The target is the Tyr recombinase domain of the tyrosine recombinase XerD from Corynebacterium glutamicum.

Target sequence: HLPDTLSINEVALLIDAIPHSDIATPVDLRDRALVELLYGTGARISEAIGLAVDDVSEMPEVLRITGKGSKQRIVPFGSMAQQAVREYLVRARPALSKGKSHALFLNQRGGPLSRQSAWAVLKKTVERAGLDKDISPHTLRHSFATHLLEGGADVRVVQELLGHSSVTTTQIYTHITADSLREVWR

Starting minibinder sequence: RRRRRRLEEEVIRFALSFLQFAAFAKAAKKEGALPNKKRRIKDNIEWMKKRVKKLKRRLRRVRDDDDDDDDDDEELEALEEILEAIEEILERMQ

Co-folded model of the target and the binder:
Amino acid sequence: HLPDTLSINEVALLIDAIPHSDIATPVDLRDRALVELLYGTGARISEAIGLAVDDVSEMPEVLRITGKGSKQRIVPFGSMAQQAVREYLVRARPALSKGKSHALFLNQRGGPLSRQSAWAVLKKTVERAGLDKDISPHTLRHSFATHLLEGGADVRVVQELLGHSSVTTTQIYTHITADSLREVWR
Amino acid sequence: RRRRRRLEEEVIRFALSFLQFAAFAKAAKKEGALPNKKRRIKDNIEWMKKRVKKLKRRLRRVRDDDDDDDDDDEELEALEEILEAIEEILERMQ
Repeated sequence: HLPDTLSINEVALLIDAIPHSDIATPVDLRDRALVELLYGTGARISEAIGLAVDDVSEMPEVLRITGKGSKQRIVPFGSMAQQAVREYLVRARPALSKGKSHALFLNQRGGPLSRQSAWAVLKKTVERAGLDKDISPHTLRHSFATHLLEGGADVRVVQELLGHSSVTTTQIYTHITADSLREVWR
Repeated sequence: RRRRRRLEEEVIRFALSFLQFAAFAKAAKKEGALPNKKRRIKDNIEWMKKRVKKLKRRLRRVRDDDDDDDDDDEELEALEEILEAIEEILERMQ
């Protein structure tokens, strides 16, 4: 059975449930960046926690994700995820860091955030948001895919972004034109 | 050129990121009386506008490097039109 997805409104509630602005703790800013990045890229939890600071530090337009079998793929690094990651890097990561780890996401001891802890972050955030849903470690990734399809993205492009297949450059670009973009937002 | 192919990929991936954001912004508008995340959406619009300008500048630099290749101008024009459409939509979202 496929894991449940969250609606766009439920994703908004999830993200808004994490404290932000001046009252956010370093852990809150980390958790926000993690959730935003998972949703904004479609990355697996294991892929997200495997990122290093150097992968994101210049806020590139695309992010290189290393997946199963050390295979890499290029995903969009969404601007909302970029903003959350930048805020984490500036306001939070220095407070968590002990100078030892290159990992993007740190635990409170300054080491790399584990997959188990990242999953716990997601579960706690869903509970905090008041969402009465059974989620899985892939819920945000599947929500990413569903929402891109609803926005008009080609299914084969979405499959490549998820790391499921190779898609030619031509197939990626068949549905993205100036006219098609204008239709999305009449 | 290799630089052209990388920039093409970045523009298209940026457009995908824009589609995701547009879907998010539409859903936020449809919530009715629920608190709207207008500030967050507004900040993201400004962030994306800056990215559009950066990508447009990079496209112009690539065109300057390969000015003698008329066959590739159609592809660059298509990418510029995508960025123009995104910029126009971002203005309307405000």

Every structure and every effect on binding described here is computed, not measured.

Trial 1 makes R51Y and A85S in the binder, and predicted binding is weaker. Y51 still touches target E61 but gives up arginine's salt bridge to it and hydrogen bonds to target M59 and Q82. S85 adds a hydrogen bond to target R182. The lost polar contacts may outweigh that gain, though either substitution could be responsible. The starting sequence remains the working design.

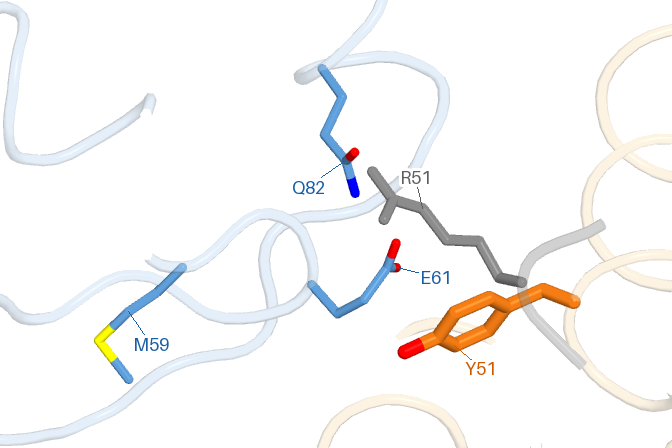
R51Y beside target M59, E61 and Q82, with the old side chain gray, the new one orange and target residues blue. Only one of the repeated predictions is pictured each time, with dashes for its possible hydrogen bonds; a bond that most other predictions lack is treated as absent in the text.

Trial 2 pairs R40E with L55E, and predicted affinity falls sharply. In the working design, R40 forms a salt bridge with target E36, and L55 rests against target E61. The variant cannot be placed reliably, so repulsion between the new glutamates and these acidic residues is only an inference. Both are discarded.

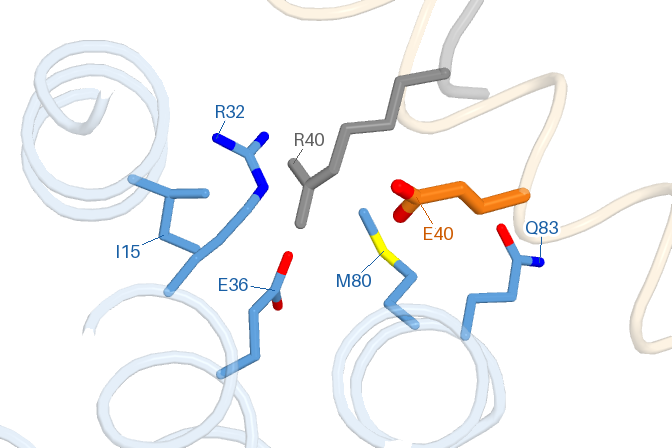
R40E, overlaid on the earlier pose, near target R32, E36 and M80.

With K54D and M93I in trial 3, predicted binding is essentially unchanged. Binder K54 only grazes target E61, so aspartate has little to lose, and I93 covers target W185 as methionine does. Neither is kept.

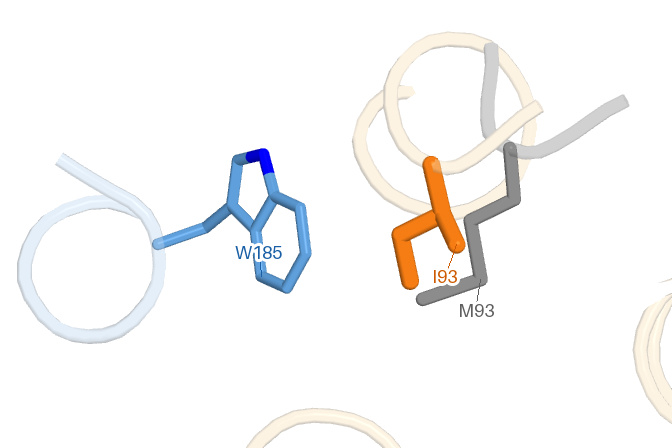
M93I next to target W185.

Trial 4, E31Q with R40H, leaves predicted affinity about level. Q31 preserves the contact with target N9. H40 loses the salt bridge to target E36 but also takes a positive charge away from target R32, effects that may cancel. The working design stands.

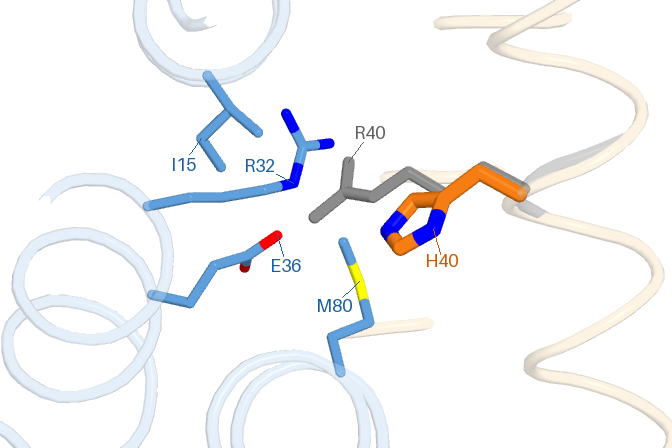
R40H among target I15, R32, E36 and M80.

In trial 5, K26R and L55K make predicted binding much weaker. Beforehand, K26 hydrogen-bonds to the backbone of target V184 and lies along target W185, while L55 touches target E61. Lysine might seem suited to that acidic neighbor, but the variant has no dependable pose from which to explain the loss. The pair is dropped.

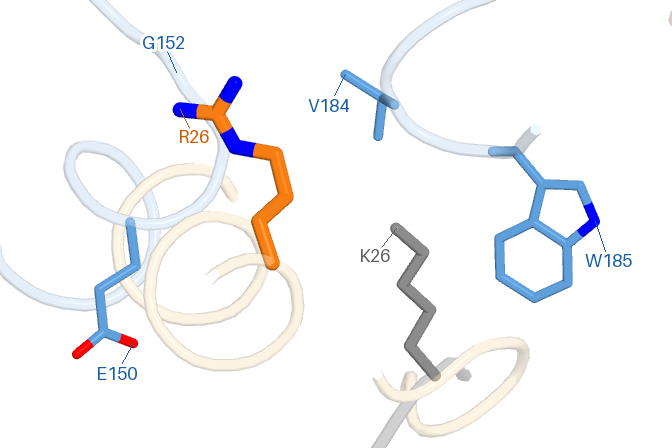
K26R, superimposed on the earlier pose, with target E150, V184 and W185.

Trial 6 introduces E81Y and I86Q, and predicted binding is greatly reduced. On the binder's third helix, E81 hardly reaches target A178, whereas I86 sits against target L181. A polar amide probably suits that hydrophobic contact poorly, although the variant's placement is uncertain and the tyrosine may contribute. Neither goes forward.

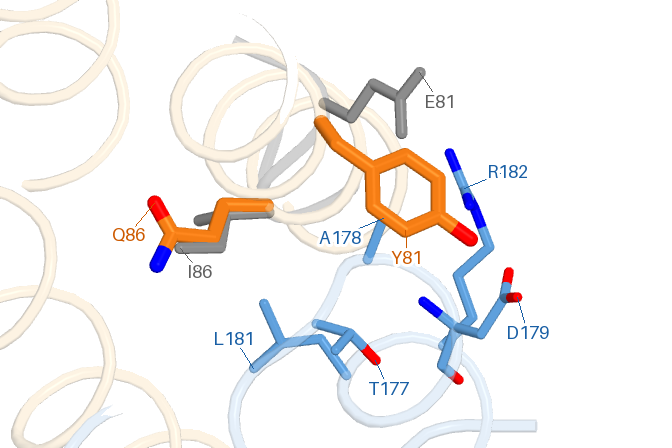
E81Y and I86Q, laid onto the earlier pose, near target A178, L181 and R182.

Trial 7 tests R51G and R92E, with little change in predicted binding. G51 loses the arginine's contacts, but binder K54 now forms a salt bridge with target E61, which may compensate in a way not seen in trial 1. Binder position 92 only brushes target W185 with either charge. The substitutions are not retained.

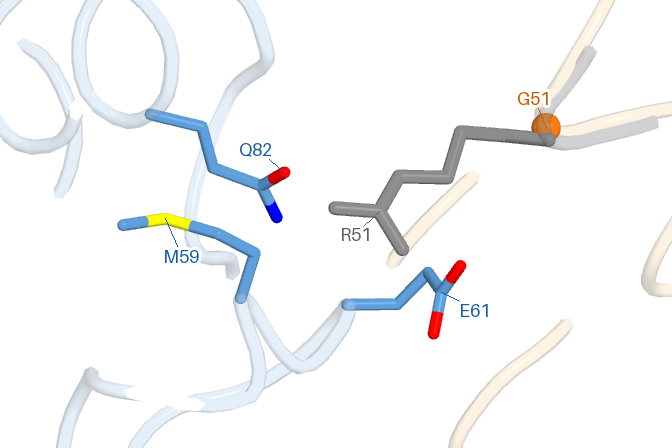
R51G with target M59, E61 and Q82.

After R40Y and W47F in trial 8, predicted affinity is about the same. Y40 trades the salt bridge with target E36 for a hydrogen bond and meets target M80. F47 stays against target S79 and Q82 but loses the hydrogen bond to Q82 and the reach to target Q83 and R86. Both positions appear tolerant, and the working design stays as it is.

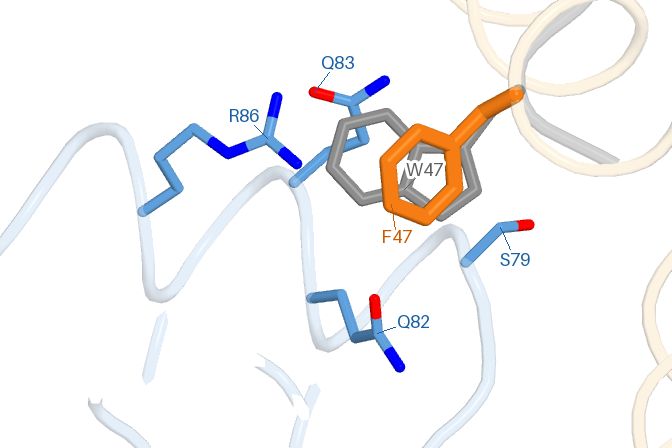
W47F beside target S79, Q82, Q83 and R86.

Trial 9 combines K26W and A85Y, and predicted affinity falls steeply. The small A85 fits against target A178 and R182, where a ring could be crowded, and tryptophan may be unable to reproduce the K26 hydrogen bond to target V184. Without a reliable pose, both ideas remain conjecture. The pair is set aside.

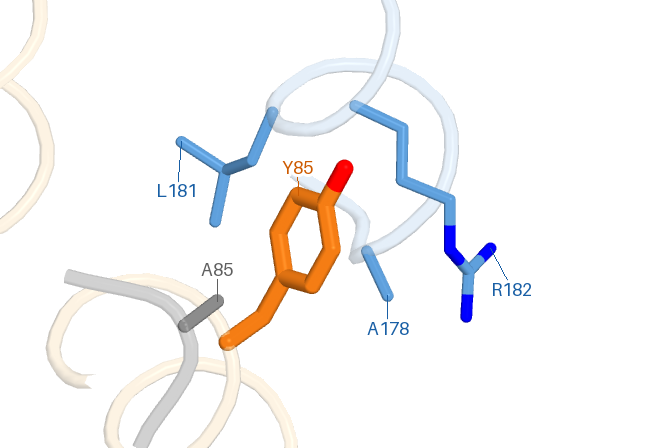
A85Y, overlaid on the earlier pose, with target A178, L181 and R182.

Trial 10 makes Q20I and I89V, and predicted binding is much stronger. Q20, on the first helix, hydrogen-bonds to the backbone of target Y39; I20 instead nestles among target P76, L148 and L161. V89 keeps target W185 and exchanges target L181 for R182. The pose also shifts, bringing binder F14 onto target E61 and binder A15 onto target I176. Filling a hydrophobic patch with isoleucine is a plausible source of the gain, but the two substitutions are not tested separately. Both enter the working design.

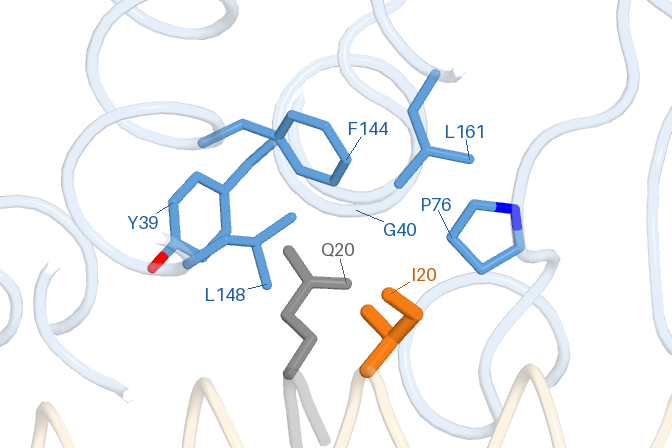
Q20I among target Y39, P76, F144, L148 and L161.

With I12L and K37M in trial 11, predicted affinity rises. L12 holds target Y173 and releases target I176. M37 touches target I8 and A12, as lysine does in the shifted pose, and an uncharged chain may suit these nonpolar partners better. Nearby, binder F24 moves from target F144, H147 and L148 toward I8, so the gain has no single clear source. Both substitutions are carried forward.

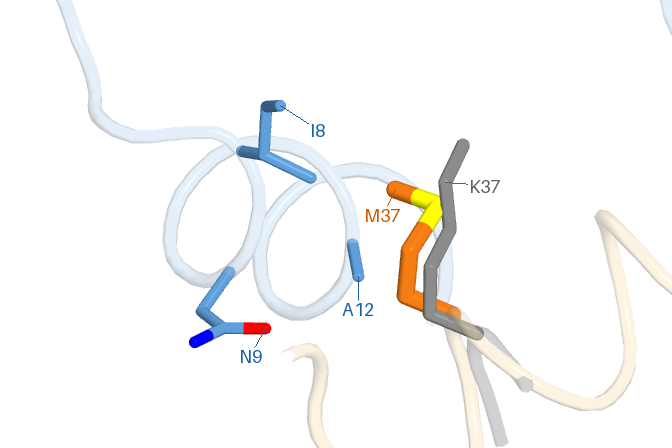
K37M near target I8, N9 and A12.

Trial 12 brings L34S and N36A, and predicted binding is effectively unchanged. In the binder's loop, S34 keeps a backbone hydrogen bond to target N9 and replaces leucine's packing with a side-chain hydrogen bond. A36 forfeits a hydrogen bond to target D16. Gain and loss may balance, and neither substitution is adopted.

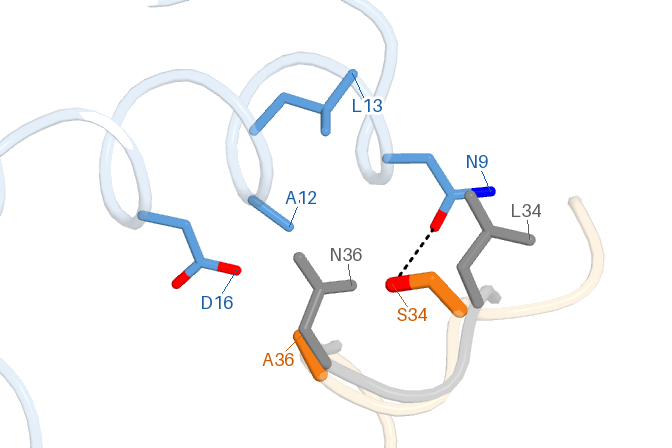
L34S and N36A with target N9, A12, L13 and D16.

In trial 13, R13E and L34S leave predicted affinity roughly where it is. E13 maintains contact with target V62 and removes a positive charge near target R64, while S34 again bonds to target N9. Both look favorable, so the contacts do not explain the lack of gain. The working design is not altered.

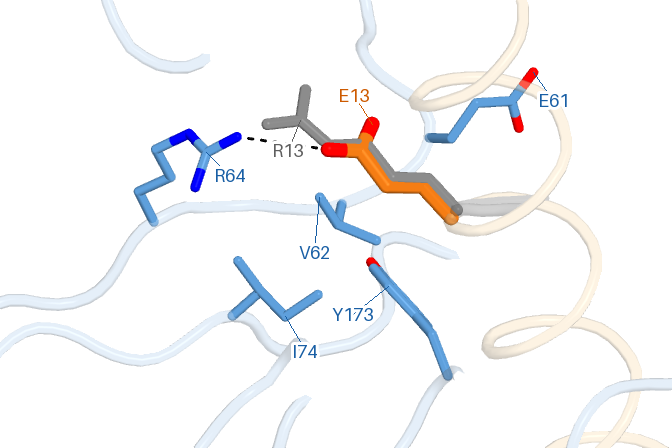
R13E beside target E61, V62 and R64.

Trial 14 tries A23S and W47Y, and predicted binding holds steady. S23 meets the same target residues as alanine, L148, G151 and A153, suggesting room for a small hydroxyl. Y47 leans on target S79 and hydrogen-bonds to target Q82 without evident benefit. Neither is kept.

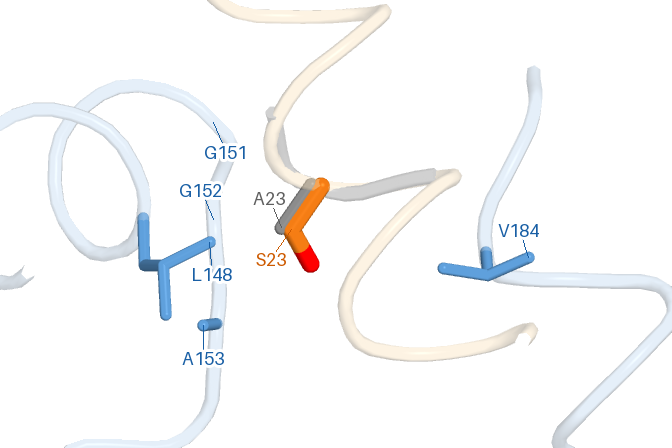
A23S against target L148, G151 and A153.

For I20M and W47F in trial 15, predicted binding is about unchanged. M20 retains target P76, L148 and L161 and extends to target A153 and V157, while F47 preserves the contacts with target S79 and Q82. The patch seems to accept either hydrophobic chain, with no clear reward for extra reach. The working design keeps I20 and W47.

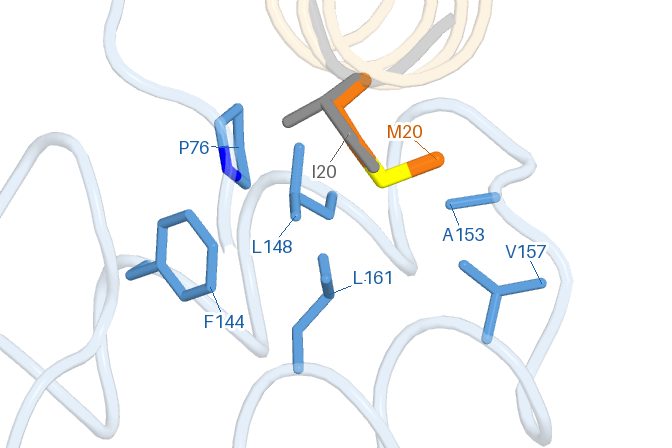
I20M among target P76, L148, A153, V157 and L161.

Trial 16 pairs R13K with A15M, and predicted affinity scarcely moves. K13 leaves a positive charge near target R64. M15 reaches beyond target I176 to Y173 and L181, but binder L19 loses target V184 and binder I82 loses target T177, perhaps offsetting the new packing. The pair is not taken up.

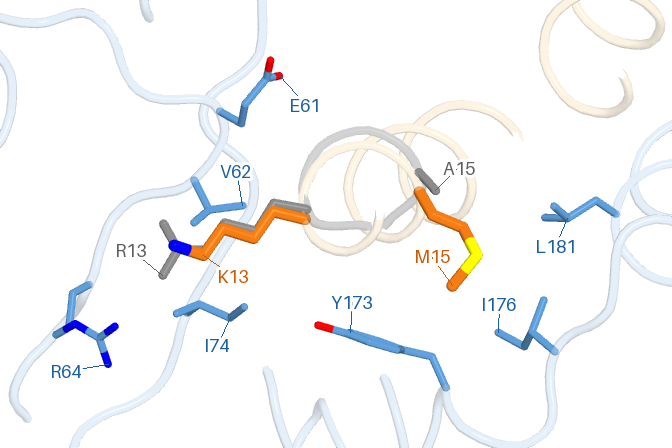
R13K and A15M near target V62, R64, Y173, I176 and L181.

Trial 17 makes F14R and K26Y, and predicted binding is far weaker. R14 touches target E61, as phenylalanine does, without forming a salt bridge. Y26 still meets target G151 and W185 but lacks the hydrogen bond to the backbone of target V184. Binder S17 and E31 also lose bonds to the target backbone. Together with trials 5 and 9, this suggests that lysine matters at binder position 26, though it is never replaced alone. Both substitutions are rejected.

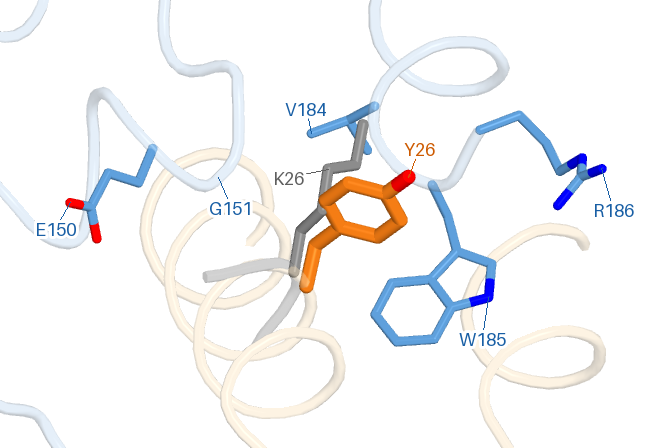
K26Y beside target G151, V184 and W185.

Trial 18 combines F24I, E31H and D43F, and predicted binding is improved. I24 settles on target H147 and L148, whereas F24 touches target I8 and Y39. H31 gives up glutamate's hydrogen bonds to target S7 and N9, but replaces a like-charge approach to target E150 with a hydrogen bond. F43 covers target S79, M80 and Q83, where aspartate only skims M80, and binder I20 gains target F144. Added packing and relief of repulsion may both help, though no substitution is isolated. All three join the working design.

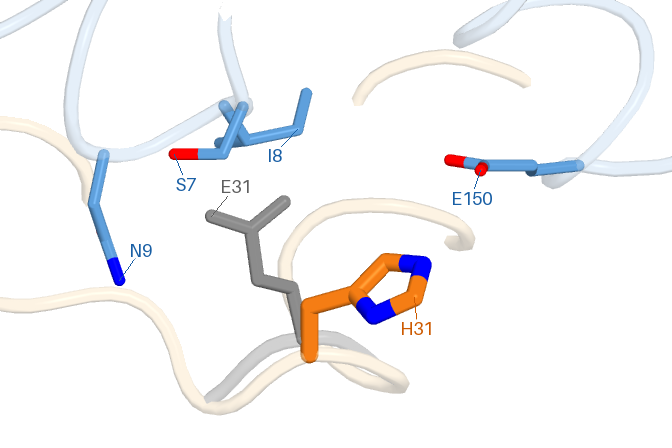
E31H with target S7, I8, N9 and E150.

The best design overall comes from trial 18 and carries I12L, Q20I, F24I, E31H, K37M, D43F and I89V. Its predicted binding is much stronger than that of the start, and its interface is modelled with confidence.

Final sequence: RRRRRRLEEEVLRFALSFLIFAAIAKAAKKHGALPNMKRRIKFNIEWMKKRVKKLKRRLRRVRDDDDDDDDDDEELEALEEILEAIEEVLERMQ

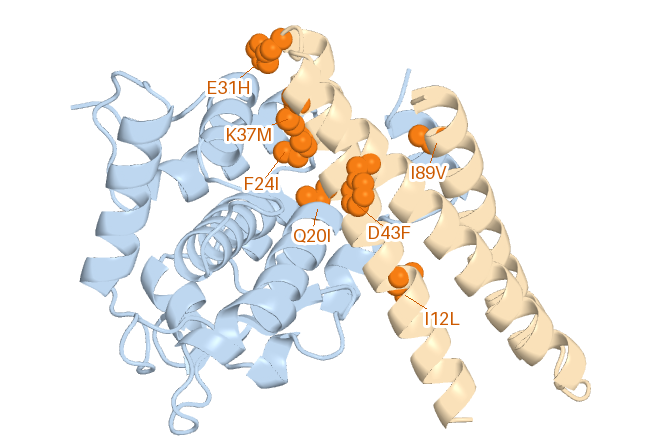
The whole final complex, with the target pale blue, the binder pale orange and side chains that differ from the start as orange spheres.

Against this target, the predictions favor hydrophobic side chains in the middle of the binder's first helix: isoleucine or methionine at position 20 for target P76, L148 and L161, and isoleucine at 24 for target H147 and L148. They also favor binder L12 against target Y173, M37 against target I8 and A12, F43 over target M80, and a hydrogen-bonding histidine at 31 beside target E150. On the third helix, a small A85 and nonpolar I86 and V89 suit the target surface formed by A178, L181, R182 and W185. Binder K26 appears worth keeping for its bond to the backbone of target V184, as does a positive residue within reach of target E61.

Binder positions 13 and 47 tolerate the alternatives tried without predicted gain. The predictions argue against replacing binder K26, or placing a charge at 55, an acid at 40, a large ring at 85 or a polar residue at 86. Each of these preferences is inferred from substitutions made in combination.